# Editing a nanobody against a DUF488 family protein

The starting design is a 119-residue nanobody (VHH) modelled against a DUF488 family protein from Pseudomonadota. All structures and outcomes here are computed, not measured, and each change in binding reflects how a structure prediction model rates the variant's interface.

Target sequence: MPREPLIGTFRIGDPGRESDGLRIAATRRPPRGVAKERWTKDGWFDVWLPVIAPSTELLAAHRRLLGEDATWRRFARAYRAEMEKLEPRQTIAFLAHLGQRMRISVGCYCEDEAHCHRSLLRRAIEQRIPGA

Starting design: QVQLVESGGGLVQAGGSLRLSCGASGTTLRVDDFGWYRQASGKQRELVASIDSKGTTYYADSVKGRFTISRDNAKNTVYLQMNSLKPEDTAVYYCKAAIKVGRLYLYYWGQGTQVTVSS

Predicted starting complex, target first:
Amino acid sequence: MPREPLIGTFRIGDPGRESDGLRIAATRRPPRGVAKERWTKDGWFDVWLPVIAPSTELLAAHRRLLGEDATWRRFARAYRAEMEKLEPRQTIAFLAHLGQRMRISVGCYCEDEAHCHRSLLRRAIEQRIPGA
Amino acid sequence: QVQLVESGGGLVQAGGSLRLSCGASGTTLRVDDFGWYRQASGKQRELVASIDSKGTTYYADSVKGRFTISRDNAKNTVYLQMNSLKPEDTAVYYCKAAIKVGRLYLYYWGQGTQVTVSS
Repeated sequence: MPREPLIGTFRIGDPGRESDGLRIAATRRPPRGVAKERWTKDGWFDVWLPVIAPSTELLAAHRRLLGEDATWRRFARAYRAEMEKLEPRQTIAFLAHLGQRMRISVGCYCEDEAHCHRSLLRRAIEQRIPGA
Repeated sequence: QVQLVESGGGLVQAGGSLRLSCGASGTTLRVDDFGWYRQASGKQRELVASIDSKGTTYYADSVKGRFTISRDNAKNTVYLQMNSLKPEDTAVYYCKAAIKVGRLYLYYWGQGTQVTVSS
């Protein structure tokens, strides 16, 4: 049986799972029309952290290249480069320490996890956790 | 407050058996998930076996068929029966407990118990 990953992922808008633990949204914007007080209550997420989302510039560039398979590799490389900047890098280091002490999951709106920055983010956090 | 205490480690000859225990104290909450990890000298800590609240188990490939994890929910205790021990099983073994508090799963670790398997 495959082992469940130490750091979870989720799609914002899907039903929450108890196994998600603390649900962290790695998005540029919160869901439209949802008051902040309802984020946890209505099962969206617990914490919104735009610092670990792709920049507005990267999202705009990616939209102009929609429909190309090579677009994902370019996006992934750019996203990883953005996450090496001081603030997101420090946030990822903090999340790695937190993930050693409690279950956390990172999420975004994208339908396909394999082609979403949340898969890259999960790996980046796990790489900082011994035995992940 | 919450404390995990491992016991049952020691020195054993290859082919022998040991039974590790780990009890959670300092809480009235039931442990949701238990895990056993081990760390050999100079190596990173690795997951050996785990058991969730439903009794579903996982085993690392290196220990399948030799180790058995079990739990006693009334005592908030997890066990690791280790049979057919090999020198490569030598490590400090750590107990991990995940306890659900509200919607969060908090992790607690034991201090570790040494297992040494001589050839």

Residues are numbered sequentially along each chain, without an antibody numbering scheme. The binder's CDR3 lies along target R101, M102 and R103, held by backbone hydrogen bonds from binder Y107 to target R101 and from binder Y105 to target R103. Binder Y107 packs against all three residues, L104 and L106 rest on target M102, and L104 also meets target L22. Binder K100 and R103 form salt bridges with target E18 and D46, respectively. Framework L47 and CDR2 Y58 lean on target R3.

Each round edits the parent sequence, meaning the best design so far, and is compared with it.

## Round 1: Y105P/L106M

What happens with proline and methionine side by side in CDR3?

Prediction: The pair impairs binding, and the parent sequence stays. The model cannot place the variant reliably. Proline lacks a backbone NH and restricts the chain, so it may disrupt the pairing of binder 105 with target R103, though L106M could also contribute.

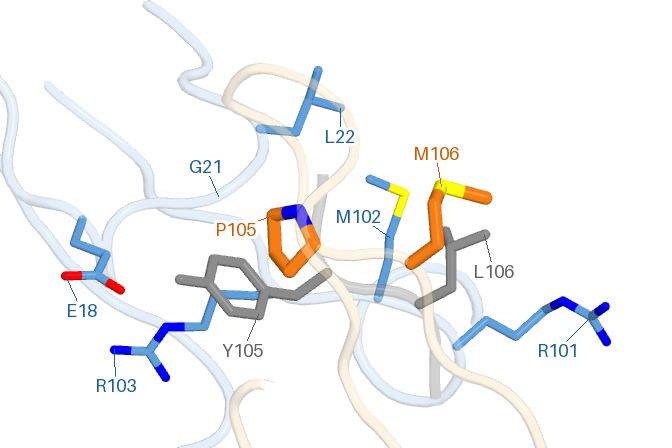
Y105P/L106M near target R101, M102 and R103, with old side chains gray, new ones orange and target residues blue. Only one of the repeated predictions is pictured each time, with dashes for its possible hydrogen bonds; the text goes by what most predictions agree on, which may be fewer bonds.

## Round 2: L106D/Y107K

Can these CDR3 positions take charged side chains?

Prediction: Binding is impaired, so neither edit is kept. No dependable pose emerges. Aspartate is a poor substitute for leucine against target M102, and lysine would replace a well-packed ring with a positive charge near target R101 and R103.

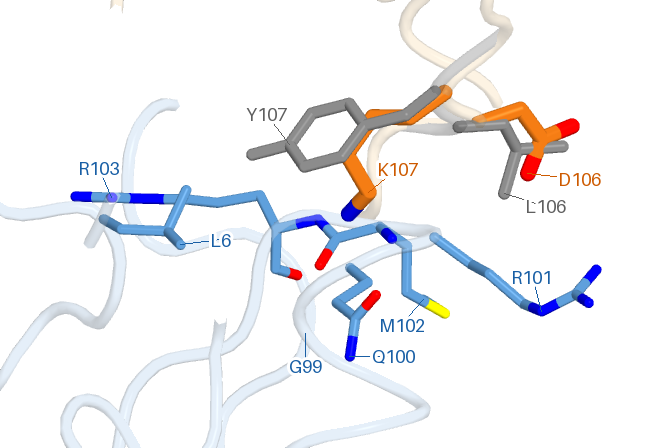
L106D/Y107K overlaid on the parent's pose, near target R101, M102 and R103.

## Round 3: R103H/L104W

How do histidine and tryptophan fare in the middle of CDR3?

Prediction: They impair binding and are dropped. The variant's placement is uncertain. Histidine, shorter than arginine and mostly neutral, probably cannot maintain the salt bridge to target D46. Tryptophan also adds bulk where leucine meets target L22 and M102.

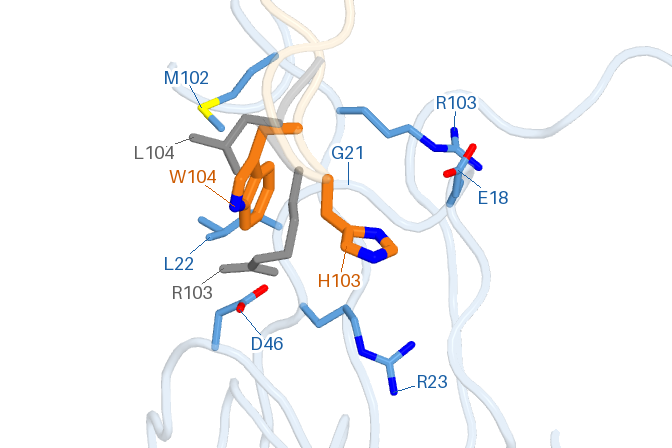
R103H/L104W overlaid on the parent's pose, near target L22, D46 and M102.

## Round 4: T57K/Y58D

What does adding opposite charges to CDR2 do?

Prediction: Binding is essentially unchanged, and the parent sequence stands. Binder 57 makes no lasting contact as threonine or lysine. D58 packs on target R3 as tyrosine does, so the ring appears dispensable in this setting.

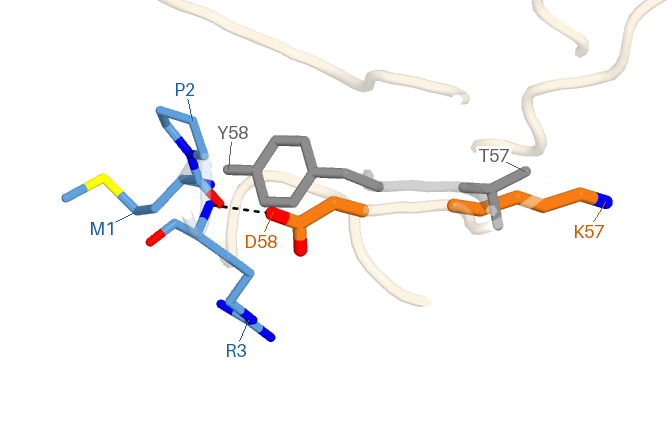
T57K/Y58D beside target M1, P2 and R3.

## Round 5: T56M/Y105M

What follows from placing methionine in both CDR2 and CDR3?

Prediction: Binding improves, and this variant becomes the parent sequence. Binder T56 has no steady partner, whereas M56 reaches target M1. Binder M105 keeps the backbone hydrogen bond to target R103 and adds packing against it. Both flexible, nonpolar side chains gain contact, so either may be responsible.

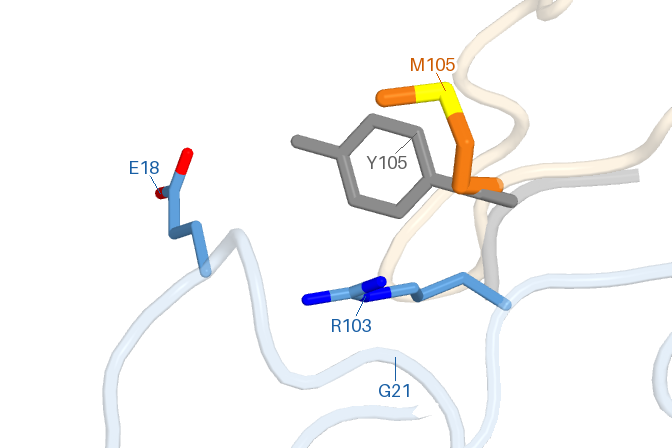
Y105M beside target E18, G21 and R103.

## Round 6: Y58F/K96Y

How does the design respond to phenylalanine in CDR2 and tyrosine at the base of CDR3?

Prediction: The edits impair binding and are discarded. Binder F58 still packs on target R3, while Y96 loses lysine's faint contact with target L6. Binder Y37, Y107 and W109 all gain packing on that leucine, so the contacts do not explain the decline.

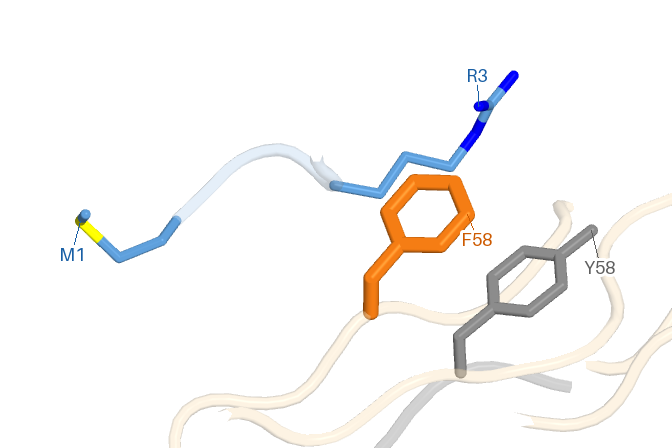
Y58F beside target M1 and R3.

## Round 7: D32N/L106I

What comes of removing a CDR1 charge and swapping a CDR3 leucine for its isomer?

Prediction: Together they improve binding, and both carry forward. Binder 32 has no steady target contact before or after. I106 only grazes target R101 and M102, where leucine packs on M102, but binder Y107 gains target L6. The β-branched isoleucine may help position its neighbour, although N32 could act indirectly.

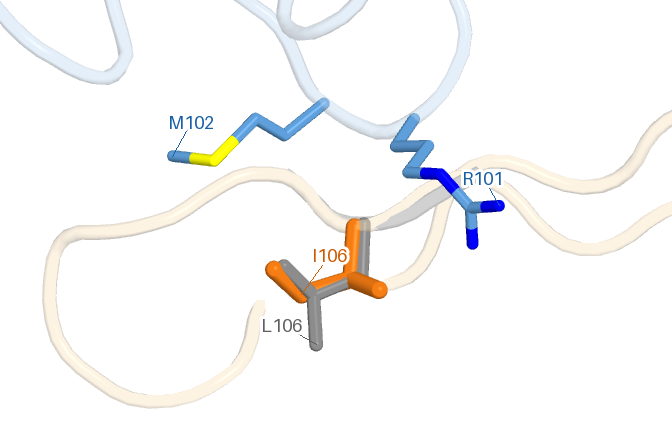
L106I beside target R101 and M102.

## Round 8: M56Y/I106R

Is there room for tyrosine in CDR2 and arginine in CDR3?

Prediction: Binding is greatly impaired, leaving the parent sequence in place. The model finds no convincing pose. Tyrosine may not reproduce methionine's fit against target M1, and arginine would bring a like charge toward target R101.

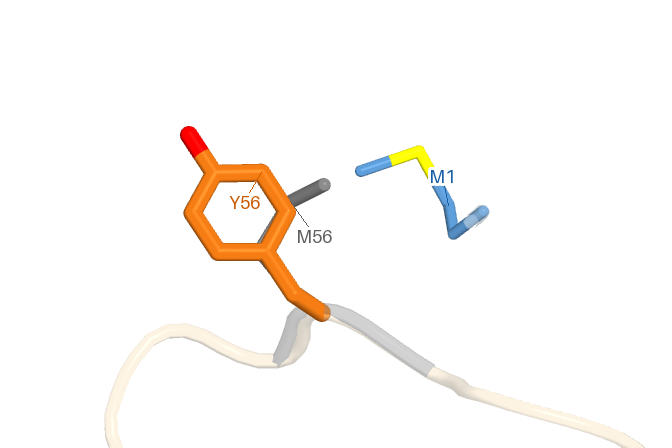
M56Y overlaid on the parent's pose, beside target M1.

## Round 9: Y58F/Y107R

What if two interface tyrosines become phenylalanine and arginine?

Prediction: A large impairment of binding rules the pair out. Neither new residue can be placed with confidence. F58 merely removes a hydroxyl near target P2 and R3. The likelier cause is Y107R, which trades a ring packed on target L6 and R101 through R103 for a potentially repelled charge.

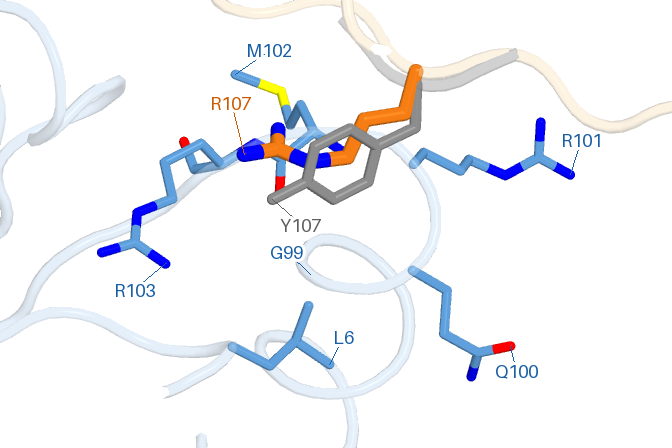
Y107R overlaid on the parent's pose, near target L6, R101, M102 and R103.

## Round 10: Y58D/M105Y

How does aspartate at 58 combine with the original tyrosine at 105?

Prediction: The combination sharply impairs binding and is not kept. Binder D58 only skims target M1, P2 and R3, where tyrosine packs on the latter two. Y105 retains its contacts with target R103 and adds target E18. Elsewhere, binder R103 loses packing on target T40, and Y107 on target L6. Since Y58D is tolerated alongside T57K in round 4, its effect may depend on context.

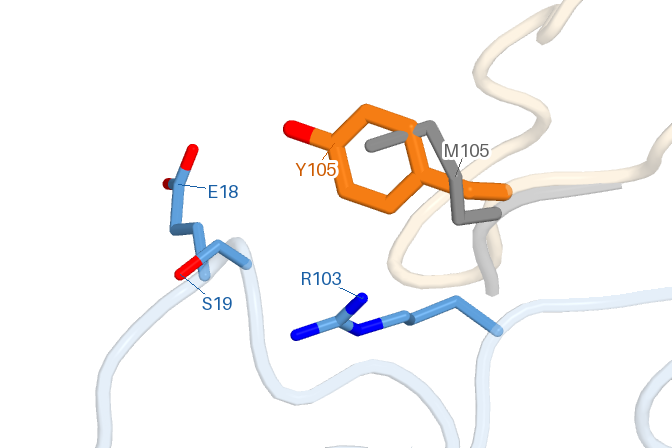
M105Y beside target E18, S19 and R103.

## Round 11: L104W/Y107Q

What happens when CDR3 gains a ring at 104 and gives one up at 107?

Prediction: Binding is impaired, and the parent sequence remains. Binder W104 still covers target L22 and M102. Q107 keeps the backbone bond to target R101 and picks up target Q100, but stops packing on target R103.

The pose shifts. Binder D33 gains a salt bridge to target R103 but approaches the like-charged target E4, and binder Q44 bonds to the backbone of target Q127. Binder R45 loses its backbone bond to target G131, and binder R103 its packing on target T40. The new arrangement seemingly fits less well overall.

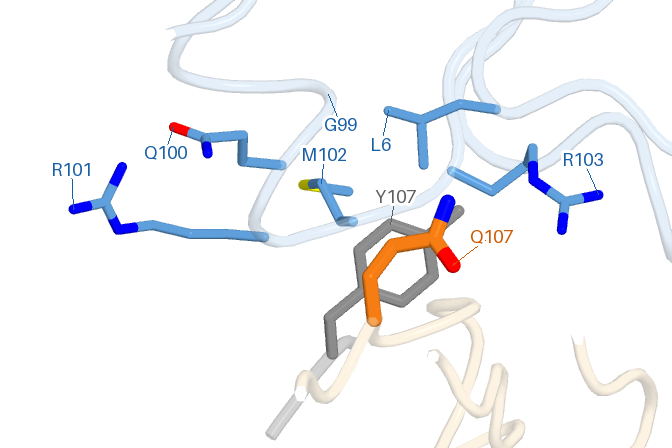
Y107Q near target L6, Q100, R101, M102 and R103.

## Round 12: T57V/I106P

What is the effect of valine in CDR2 and proline in CDR3?

Prediction: These edits improve binding and give the new parent sequence. Their own contacts stay faint, binder 57 with target M1 and binder 106 with target R101 and M102. However, binder Y107 gains packing on target Q100 and a hydrogen bond to target R103, which also forms a salt bridge with binder D33. Binder R45 loses its bond to target G131. Proline may hold CDR3 in a useful shape, though valine's share is unknown.

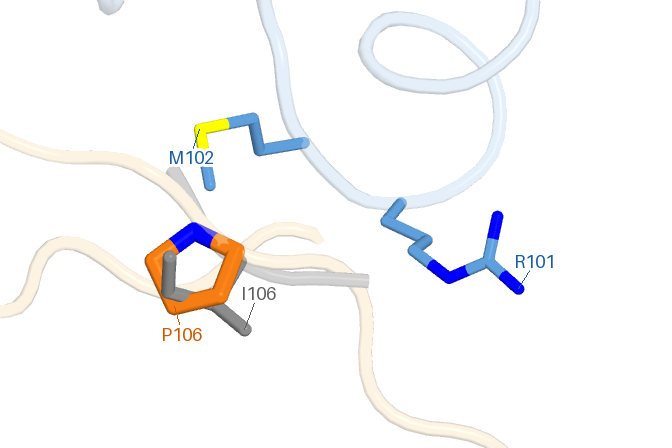
I106P beside target R101 and M102.

## Round 13: R30K/P106A

How do lysine in CDR1 and alanine in CDR3 compare with arginine and proline?

Prediction: They impair binding severely and are set aside. No reliable complex is modelled. Lysine keeps the charge but may not reproduce binder R30's salt bridge to target E18. Alanine would loosen the backbone beside target R101 and M102.

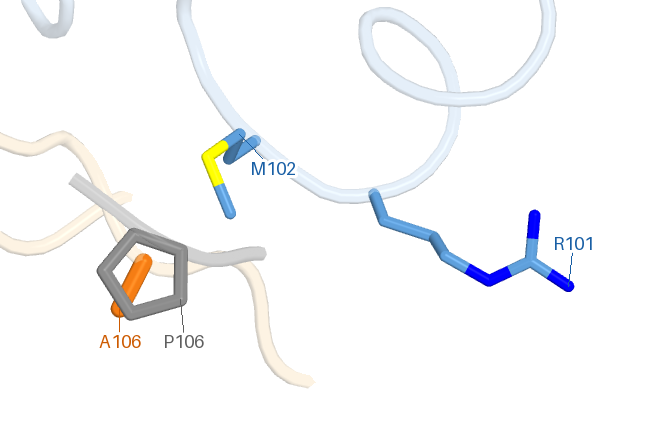
P106A overlaid on the parent's pose, beside target R101 and M102.

## Round 14: Y58D/Y107E

Do acidic side chains suit positions facing target arginines?

Prediction: Binding is heavily impaired, so the parent sequence holds. The pose becomes uncertain. Although the charges look complementary, the edits remove one ring from target P2 and R3 and another from target L6 and Q100 through R103. Attraction apparently cannot replace that packing.

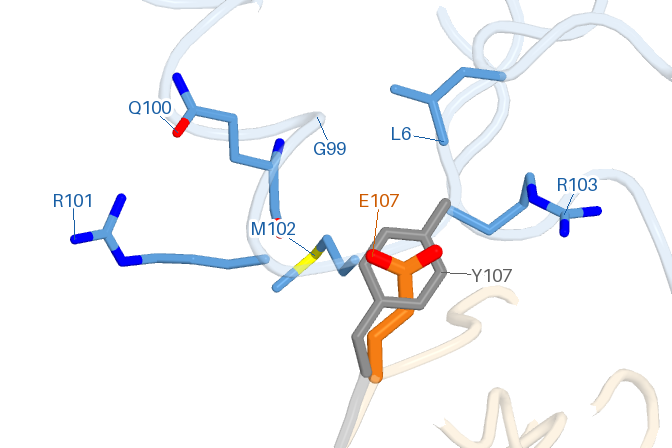
Y58D's partner edit, Y107E, overlaid on the parent's pose near target L6, R101, M102 and R103.

## Round 15: Y58H/P106Y

What do histidine at 58 and tyrosine at 106 bring?

Prediction: This pair impairs binding and is left behind. Binder H58 keeps target R3 but loses P2, and binder M56 comes away from target M1. Y106 packs on target M102, while binder R45 and W109 gain bonds to the backbones of target G131 and Q100. Reduced CDR2 packing or the loss of proline's rigidity may outweigh those gains.

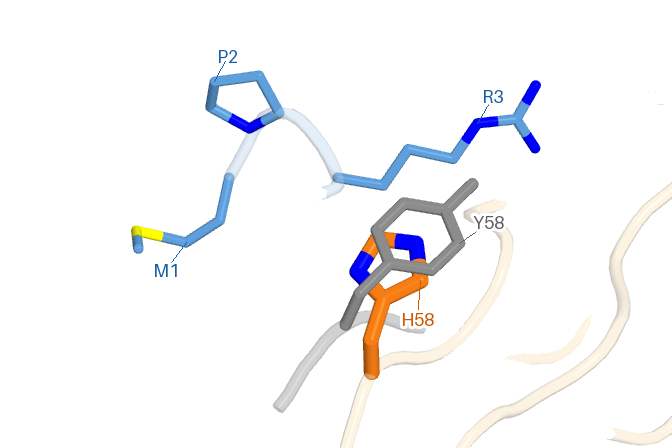
Y58H beside target M1, P2 and R3.

## Round 16: D33I/Y107K

What happens with isoleucine in CDR1 and lysine in CDR3?

Prediction: Binding suffers a major impairment, and neither edit survives. The model cannot settle on a pose. Isoleucine cannot form binder D33's salt bridge to target R103, and lysine replaces Y107's ring with a positive charge near that same arginine.

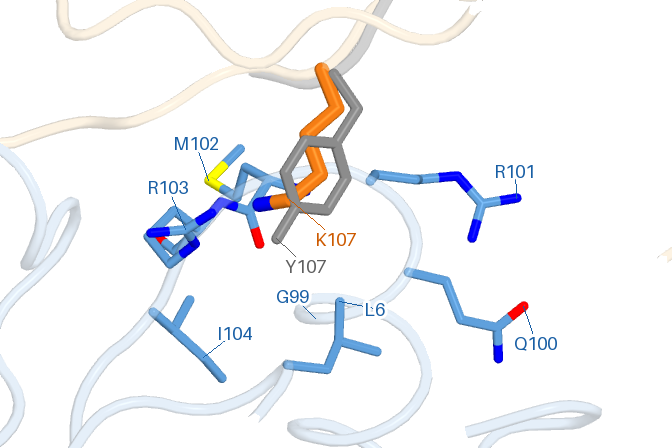
Y107K overlaid on the parent's pose, near target L6, R101, M102 and R103.

## Round 17: V31I/K100Y

How does a larger nonpolar residue in CDR1 combine with a tyrosine in CDR3?

Prediction: Binding improves, making this the parent sequence. Binder 31 has no steady contact as either residue. Binder K100 by now only brushes target E18, whereas Y100 packs against it, so a ring may be more useful here than a loosely engaged charge. Binder Y107 now bonds to the backbone of target R103 in place of its earlier hydrogen bond, and binder D33's salt bridge disappears. An indirect contribution from I31 remains possible.

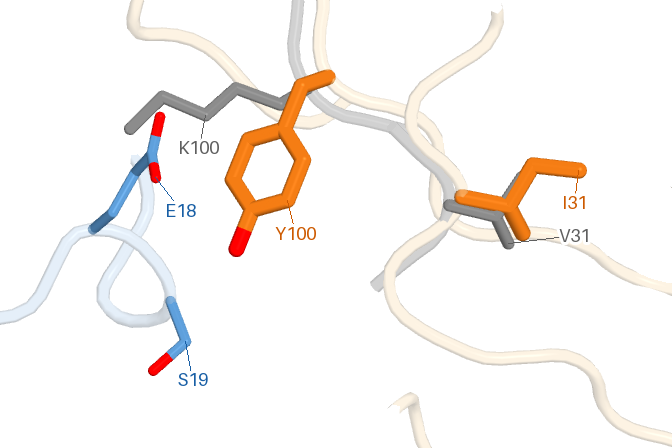
V31I/K100Y with target E18 and S19.

## Round 18: Y58D/M105Y

How do aspartate at 58 and tyrosine at 105 behave in this background?

Prediction: They strongly impair binding, and the parent sequence is retained. This time no trustworthy pose appears. The edits remove binder Y58's ring from target P2 and R3 and replace M105, which fits against target S19 and R103. As in round 10, their effects cannot be separated.

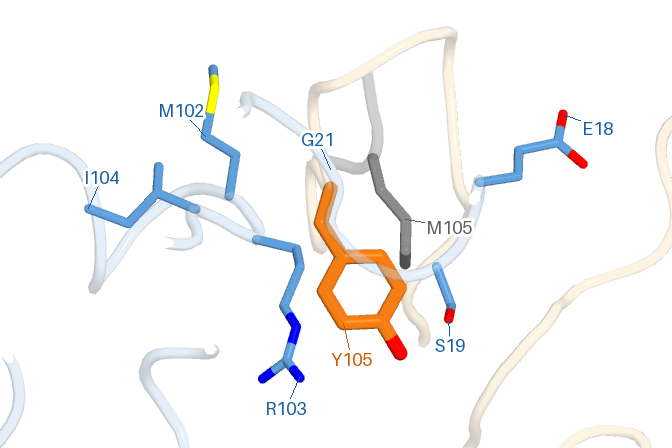
M105Y overlaid on the parent's pose, near target E18, S19 and R103.

## The resulting design

The best design comes from round 17 and carries V31I/D32N/T56M/T57V/K100Y/Y105M/L106P. Its interface is confidently modelled, and it is predicted to bind far better than the start.

Final design: QVQLVESGGGLVQAGGSLRLSCGASGTTLRINDFGWYRQASGKQRELVASIDSKGMVYYADSVKGRFTISRDNAKNTVYLQMNSLKPEDTAVYYCKAAIYVGRLMPYYWGQGTQVTVSS

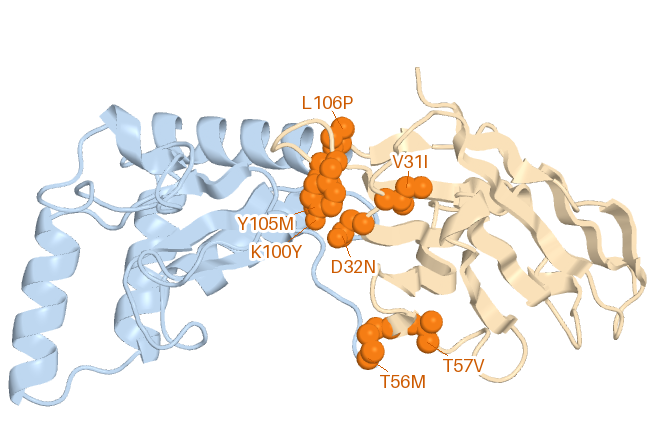
The final complex, with the target pale blue, the binder pale orange and side chains that differ from the start as orange spheres.

## What this target wants from a binder

The predictions favor a CDR3 that pairs its backbone with target R101 and R103 through binder 107 and 105. Tyrosine at 107 also covers target L6 and Q100 through R103, and every variant replacing it fares worse. Methionine is favored at 105 and proline at 106, where shape seems to matter more than direct packing. Binder L104 supplies nonpolar contact with target L22.

Around that core, the predictions favor binder R103 against target D46 and T40, and binder R30 and Y100 against target E18. At the target's N-terminus, they favor binder M56 on target M1, Y58 on target P2 and R3, and L47 on target R3.

They disfavor charged or amide replacements at binder 107, charges at 106, proline at 105 and tryptophan at 104. Because all edits come in pairs, these preferences are inferences about combinations, with no single edit tested alone.